The target was the LRRCT domain of the human insulin-like growth factor-binding protein complex acid labile subunit.

Target sequence: NPWDCGCPLKALRDFALQNPSAVPRFVQAICEGDDCQPPAYTYNNITCASPPEVVGLDLRDLSEAHFAPC

Starting minibinder sequence: SNLQQFRNLIQEMRDHMNREIAEIRRLRDAGRMDEFFARARRLRRKLRTAVRSLQDLYVAEEFFGLLDELIQAVKDAVRRAERLLRENGGN

Predicted structure:
Amino acid sequence: NPWDCGCPLKALRDFALQNPSAVPRFVQAICEGDDCQPPAYTYNNITCASPPEVVGLDLRDLSEAHFAPC
Amino acid sequence: SNLQQFRNLIQEMRDHMNREIAEIRRLRDAGRMDEFFARARRLRRKLRTAVRSLQDLYVAEEFFGLLDELIQAVKDAVRRAERLLRENGGN
């Protein structure tokens, strides 16, 4: 889902960076059943849809400068 | 602890949403209704998006309950913004 990566998300970014195992970047897909293939990892994305200067970047990859006005 | 850090995150988000709602109320009380509607609608839209995005976020199992608490706190703020709009003749 799209994320609005403004000041309200600074705390989430900081938590995820300080606790990488709590918000992993990649998650092994869980599947069961006869048709299940050994899964690749799925990206646990926090991909920004706004503001324009950060579209397509993961929240965890935004610089401190982006959040400096907060 | 990492659990306490998540609780601190929840409180920071609550504090942010409370400050935004207080500002919206201040605009209404000051009679600045165009700004009131613009800000309340923007907050409602942003928080509705945040709910959907948080619902898709994976966290480690020990944080499942805390993530749900965060989602509910944001949903409560959406309802508060909706009520403010409704009570003042807006959507």
């Amino acid at each position: 889902n799209p994320w609005d990566c403004g000041c309200p998300l600074k705390a989430l970014r900081d938590f995820a960076l300080q606790n990488p195992s709590a918000v992993p970047r990649f998650v092994q897909a869980i599947c069961e059943g006869d048709d299940c293939q050994p899964p690749a990892y799925t990206y646990n994305n926090i991909t920004c849809a706004s503001p324009p200067e950060v579209v397509g970047l993961d929240l965890r990859d935004l610089s401190e400068a982006h959040f400096a006005p907060c | 602890s990492n659990l306490q850090q998540f609780r601190n995150l929840i409180q920071e988000m609550r504090d942010h949403m409370n400050r935004e709602i207080a500002e919206i109320r201040r605009l209404r009380d000051a009679g600045r209704m165009d700004e009131f509607f613009a800000r309340a609608r923007r907050l409602r839209r942003k928080l509705r998006t945040a709910v959907r995005s948080l619902q898709d976020l994976y966290v480690a199992e020990e944080f499942f309950g805390l993530l749900d608490e965060l989602i509910q706190a944001v949903k409560d703020a959406v309802r508060r913004a909706e009520r403010l709009l409704r009570e003042n003749g807006g959507n």

However plausible they may look, the structures and binding effects described here were computed, not measured.

## Candidate 1: Q5W

Gln5, in the binder's first helix, lay against target Phe15 and hydrogen-bonded to target Asn19. Swapping it for tryptophan gave a predicted gain, and this candidate became the parent sequence. Trp5 gave up the hydrogen bond but spread across Asp14, Phe15 and Gln18 of the target. In this setting, the broader contact probably outweighed the lost bond.

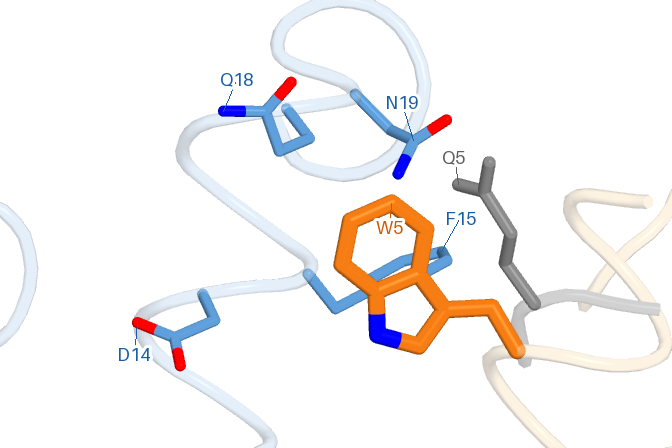
Q5W beside target Asp14, Phe15, Gln18 and Asn19, with the old side chain in gray, the new one in orange and target residues in blue. These views use one predicted model apiece and draw its polar contacts as dashes; the text follows the consensus of the predictions, so the two can differ.

## Candidate 2: K46E

This swap reversed the charge of Lys46, in the binder's second helix, which formed a salt bridge with target Asp4. Predicted affinity was far lower, and the parent sequence kept its lysine. Glu46 put a negative charge close to Asp4, and no other binder residue took over the salt bridge. Uncompensated repulsion was the likely cause.

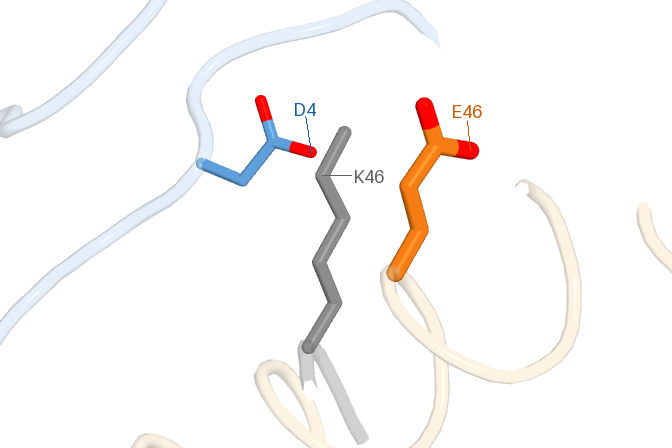
K46E next to target Asp4.

## Candidate 3: N2S, W5A, L9M and T49S

In the binder's first helix, Asn2 hydrogen-bonded to target Asn19, Trp5 covered target Asp14, Phe15 and Gln18, and Leu9 touched target Ala11, Leu12 and Phe15. Thr49, in the second helix, rested on target Pro2. Replacing all four left predicted affinity about the same, and the set was not kept.

Ser2 only grazed the target, Ala5 retained just the Phe15 contact, and Met9 reached the same partners as leucine. Ser49 made a hydrogen bond to the backbone of target Pro2. Gains and losses may have cancelled.

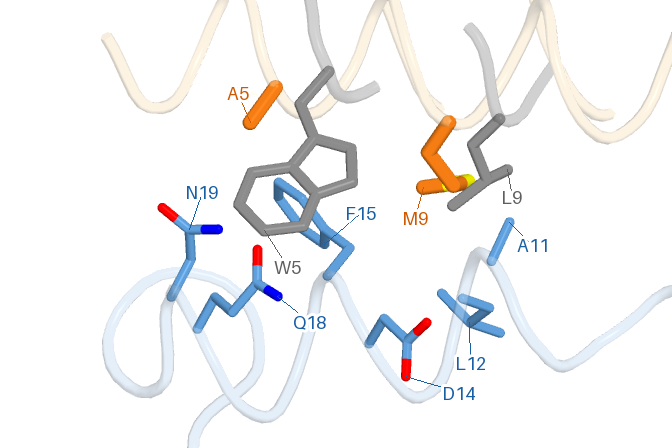
L9M and W5A with target Ala11, Leu12, Asp14, Phe15, Gln18 and Asn19.

## Candidate 4: L9M

Here binder Leu9, seated on the hydrophobic patch of target Ala11, Leu12 and Phe15, was changed alone. The result was a predicted loss, so the parent sequence stood. Met9 kept Ala11 and Leu12 but missed Phe15, and binder Met13 came away from target Pro8. With Trp5 still nearby, the more flexible methionine may have fitted the patch less well.

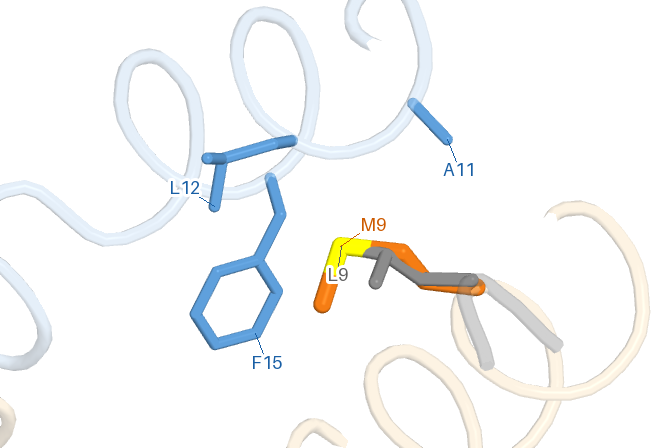
L9M against target Ala11, Leu12 and Phe15.

## Candidate 5: E12I, H16V, T49A and S53I

In the binder's first helix, Glu12 brushed target Ala11 and His16 lay on target Pro8. In the second, Thr49 touched target Pro2, while Ser53 hydrogen-bonded to that proline's backbone and contacted target Trp3. Together the four swaps brought a large predicted loss and were dropped.

The binder could not be placed reliably on the target, so its new contacts were unknown. Isoleucine at 53 could not supply serine's hydroxyl and may have crowded the site, but no single swap could be blamed.

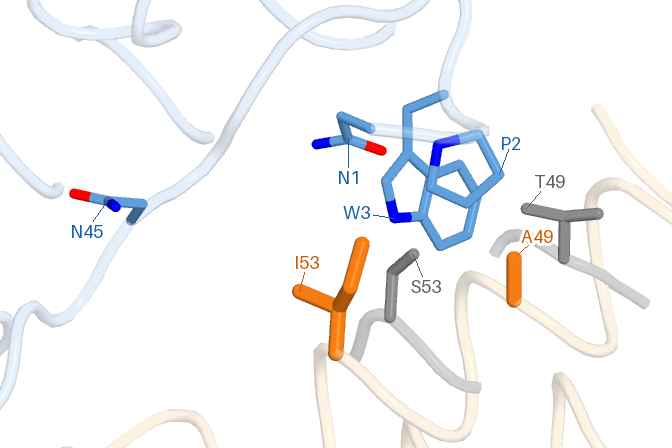
S53I and T49A with target Asn1, Pro2, Trp3 and Asn45.

## Candidate 6: Y58L

Tyr58, in the loop between the binder's second and third helices, leaned on target Pro24 and Val27, and its backbone hydrogen-bonded to target Asn44. With leucine there, predicted affinity was much lower, and tyrosine stayed. No trustworthy bound arrangement emerged, which left no new contacts to explain the loss.

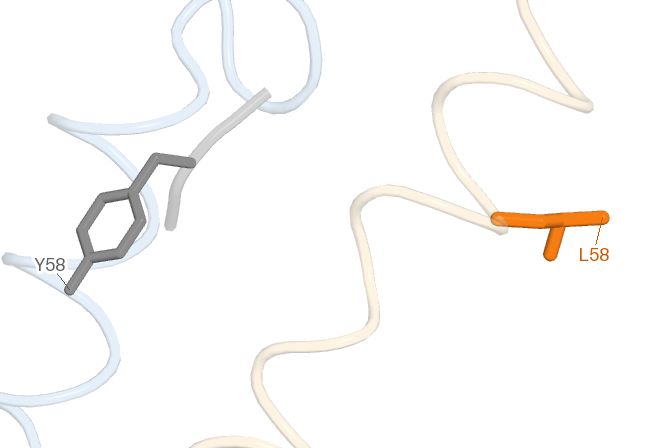
Y58L with the old binder laid onto the new pose and no target residue close enough to be drawn.

## Candidate 7: F6V

Phe6, in the binder's first helix, sat against another aromatic residue, target Phe15. Shortening it to valine lowered predicted affinity, and the swap was set aside. Val6 still touched Phe15, but contacts shifted along the helix: binder Asn2 lost its hydrogen bond to target Asn19, and binder Leu9 left target Leu12. The ring probably helped set how this helix lay on the target.

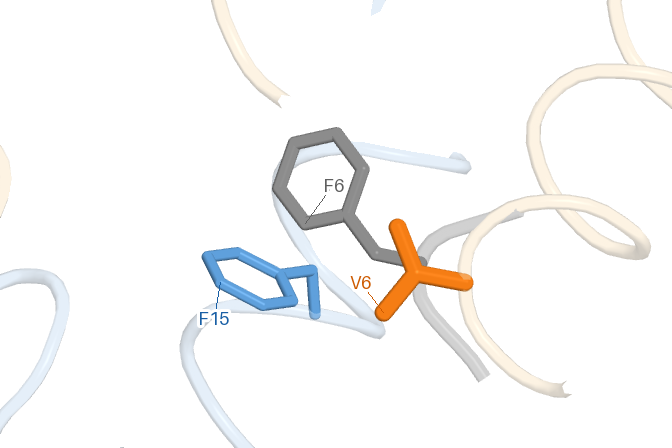
F6V near target Phe15, with the old binder laid onto the new pose.

## Candidate 8: W5A, L9M, T49S and S53G

Binder Trp5 and Leu9 covered the target surface around Phe15, and binder Thr49 touched target Pro2. Binder Ser53 hydrogen-bonded to the Pro2 backbone and met target Trp3. This combination produced a predicted gain, and all four swaps entered the parent sequence.

Ala5 touched target Phe15, and Met9 spanned target Ala11, Leu12 and Phe15. Ser49 now supplied the hydrogen bond to Pro2, Gly53 hardly reached Trp3, and binder Leu57 picked up target Val23. Candidate 3 had differed only in carrying N2S and keeping Ser53, which suggested a role for glycine without isolating it. Removing that side chain may have let the second helix and its loop settle closer.

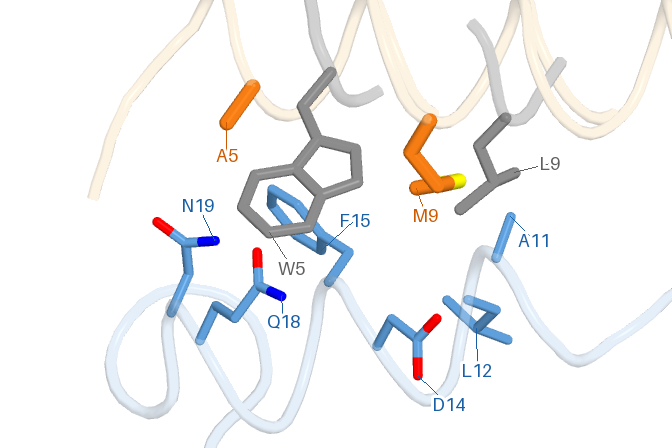
L9M and W5A among target Ala11, Leu12, Asp14, Phe15, Gln18 and Asn19.

## Candidate 9: F6L

Binder Phe6, still resting on target Phe15, was swapped for leucine. A large predicted loss followed, and phenylalanine was retained. Leu6 kept the Phe15 contact, but binder His16 left target Cys7 and binder Ala60 no longer nestled against target Ala22. As with valine, hydrophobicity alone seemed insufficient, pointing to a need for the ring's size or flat shape.

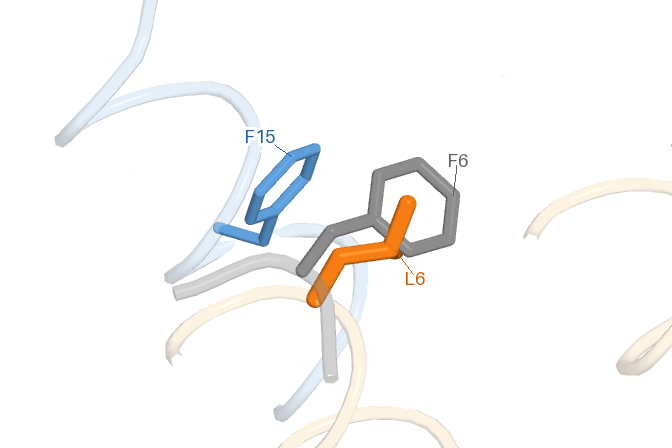
F6L beside target Phe15.

## Candidate 10: Y58V

Valine replaced binder Tyr58, removing the ring that lay on target Pro24 and Val27. Predicted affinity was essentially unchanged, and the parent sequence stayed as it was. Val58 preserved the backbone hydrogen bond to target Asn44 and also pressed against that residue, perhaps making up for the ring. The contacts did not explain why leucine had fared so much worse, though it had been tried in a different parent sequence.

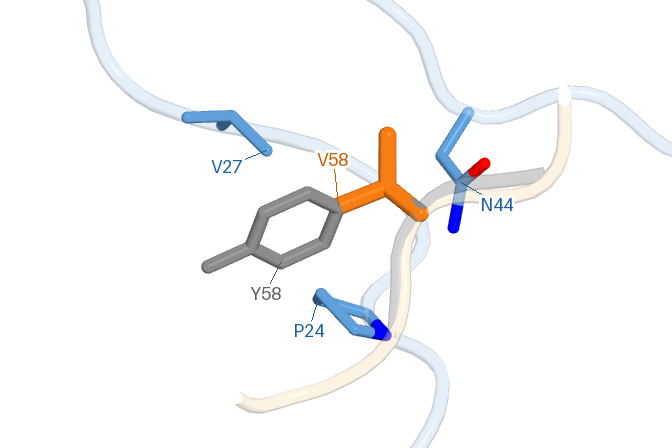
Y58V with target Pro24, Val27 and Asn44.

## Candidate 11: G53F

Binder Gly53, which only skimmed target Trp3, became phenylalanine. Predicted affinity fell sharply, so glycine remained. Phe53 reached target Ile46, but binder Ser49 lost its hydrogen bond to target Pro2, and binder Leu54 and Leu57 parted from target Trp3 and Val23, respectively. Although new contacts formed earlier in the second helix, the bulky ring probably pushed that helix out of position.

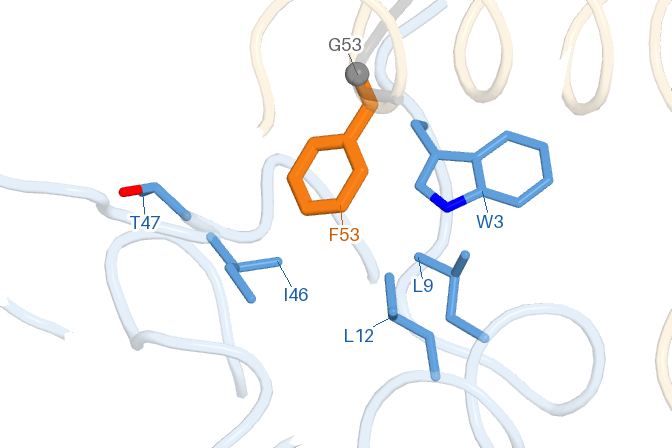
G53F amid target Trp3, Leu9, Leu12, Ile46 and Thr47.

## Candidate 12: A5Y

Tyrosine took the place of binder Ala5, whose methyl group touched target Phe15. The outcome was a predicted loss, and the swap was not carried forward. Tyr5 extended over target Phe15, Gln18 and Asn19, but the distant salt bridge between binder Lys46 and target Asp4 disappeared. Since tryptophan had helped in the starting design, the value of a large ring here probably depended on how the rest of the binder sat.

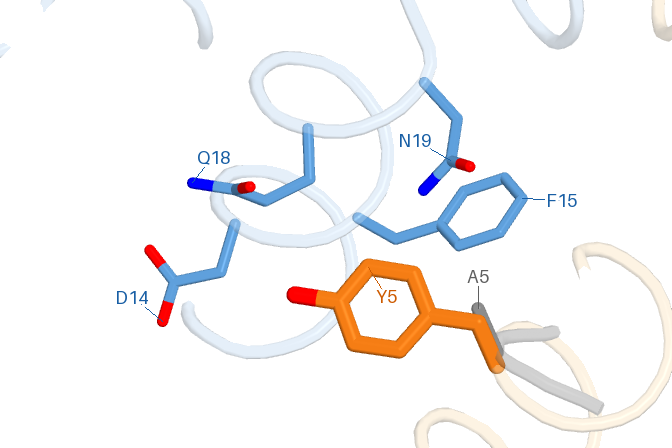
A5Y alongside target Asp14, Phe15, Gln18 and Asn19.

## Candidate 13: Y58P

Binder Tyr58, with its ring on target Pro24 and Val27 and its backbone bonded to target Asn44, was changed to proline. Predicted affinity was lower, and the parent sequence was kept. Like valine, Pro58 held the backbone bond and touched Asn44. Unlike valine, it also cost binder Ser49 its bond to target Pro2 and binder Ala60 its close fit on target Ala22. Proline's rigid backbone may have distorted the loop.

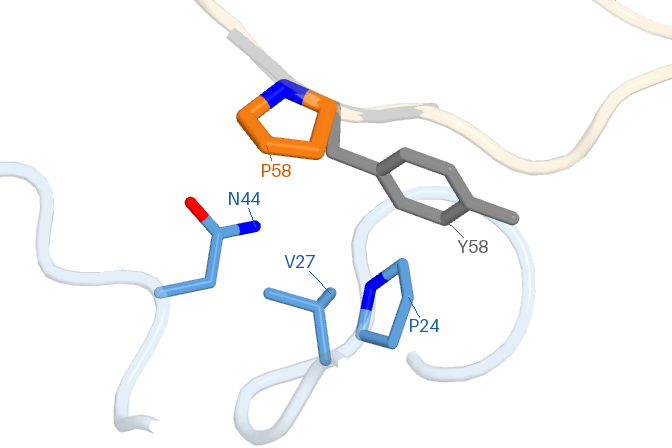
Y58P near target Pro24, Val27 and Asn44.

## Candidate 14: K46E

Binder Lys46, salt-bridged to target Asp4, was again swapped for glutamate, now in a parent sequence carrying Ala5, Met9, Ser49 and Gly53. Predicted affinity was higher, and this candidate became the parent sequence.

Glu46 still lay near the like charge of Asp4, but it also touched target Pro8. Binder Arg45 took over the salt bridge, and binder Ser49 closed onto Asp4. That compensation, absent in candidate 2, likely explained why the same swap had opposite outcomes.

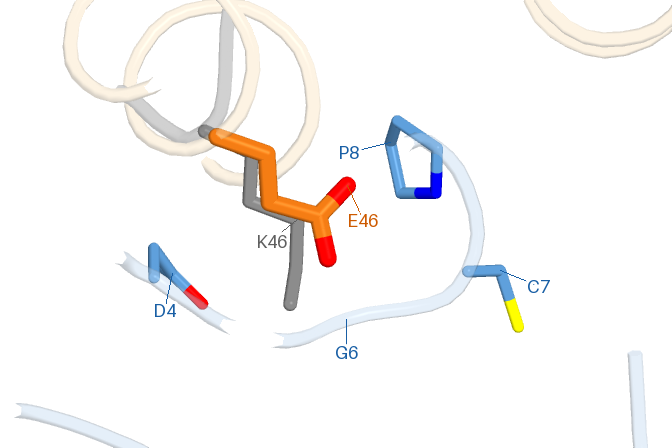
K46E with target Asp4, Gly6, Cys7 and Pro8.

## Candidate 15: N2S

Binder Asn2 by now made only glancing contact with target Phe15 and Asn19. Swapping it for serine made no real difference to predicted affinity, and asparagine stayed. Ser2 was just as peripheral, suggesting that the tip of the first helix contributed little in this parent sequence.

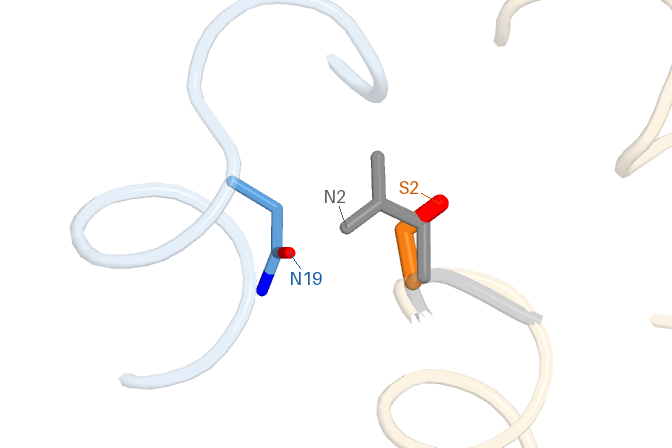
N2S near target Asn19.

## Candidate 16: H16V

Valine replaced binder His16, which lay against target Cys7 and Pro8. There was neither a clear predicted gain nor a loss, and the swap was not adopted. Val16 covered the same residues, so this site appeared to need simple surface contact more than histidine's polar ring.

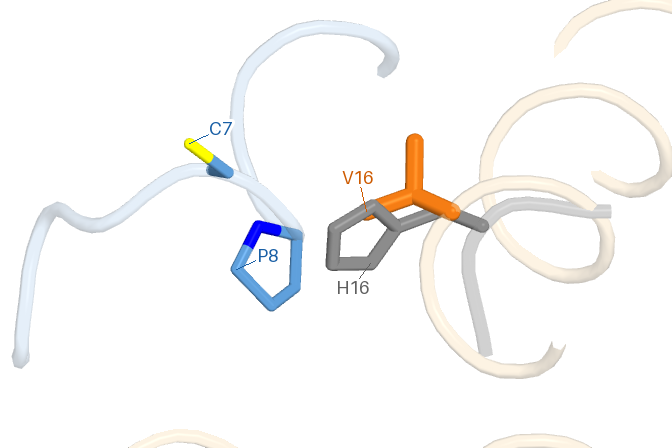
H16V against target Cys7 and Pro8.

## Candidate 17: N2S, H16F, E46Q and A73V

Binder Asn2 grazed target Phe15 and Asn19, and binder His16 rested on target Cys7 and Pro8. Binder Glu46 touched Pro8 close to target Asp4, while Ala73, in the binder's third helix, had no lasting target contact. With all four swapped, predicted affinity held about level, and the parent sequence was unchanged.

Ser2 remained marginal, Phe16 kept histidine's partners, and Val73 stayed off the interface. Gln46 retained Pro8 without the like charge. That repulsion may have mattered little once binder Arg45 paired with Asp4, although the other swaps could have masked an effect.

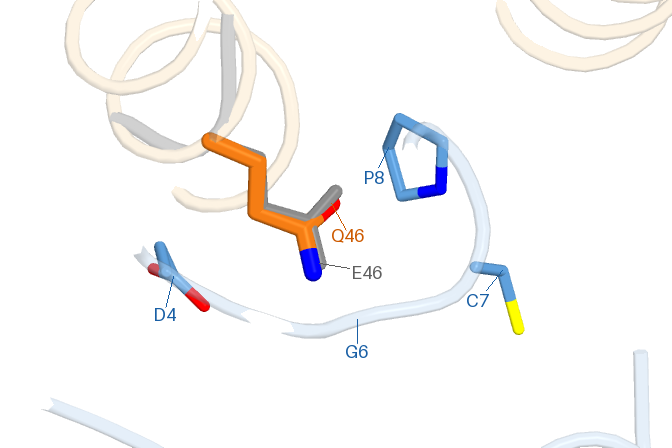
E46Q with target Asp4, Gly6, Cys7 and Pro8.

## The final design and what the predictions favored

Candidate 14 ranked best overall, with far higher predicted affinity than the starting design and a confidently modelled interface. It differed from the start by Q5A, L9M, K46E, T49S and S53G.

Final sequence: SNLQAFRNMIQEMRDHMNREIAEIRRLRDAGRMDEFFARARRLRRELRSAVRGLQDLYVAEEFFGLLDELIQAVKDAVRRAERLLRENGGN

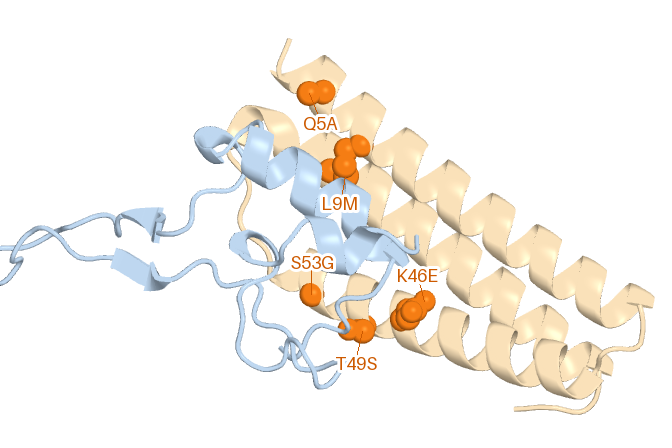
The whole final complex, with the target in pale blue, the binder in pale orange and side chains that differ from the start as orange spheres.

In the binder's first helix, the predictions favored a hydrophobic face against target Ala11, Leu12 and Phe15, with aromatic Phe6 the clearest preference. Ala5 and Met9 served as part of a combination, while position 16 accepted histidine or a hydrophobic residue over target Cys7 and Pro8.

In the second helix, they favored a positive partner for target Asp4, from either Lys46 or Arg45, and a serine hydroxyl bonded to the backbone of target Pro2. The best design had glycine at 53, with Leu54 on target Trp3 and Asp56 bonded to target Asn1. In the binder's loop, Leu57 lay on target Val23 and Ile46, and the backbones of Tyr58 and Ala60 bonded to target Asn44 and Ala22. Either tyrosine or valine suited position 58.

The predictions argued against smaller aliphatic residues at binder position 6, bulk at 53, leucine or proline at 58, and an acid at 46 with no positive neighbor engaging target Asp4. Preferences at 5, 9 and 46 appeared to depend on the surrounding sequence, so swaps there were best judged afresh in each parent sequence.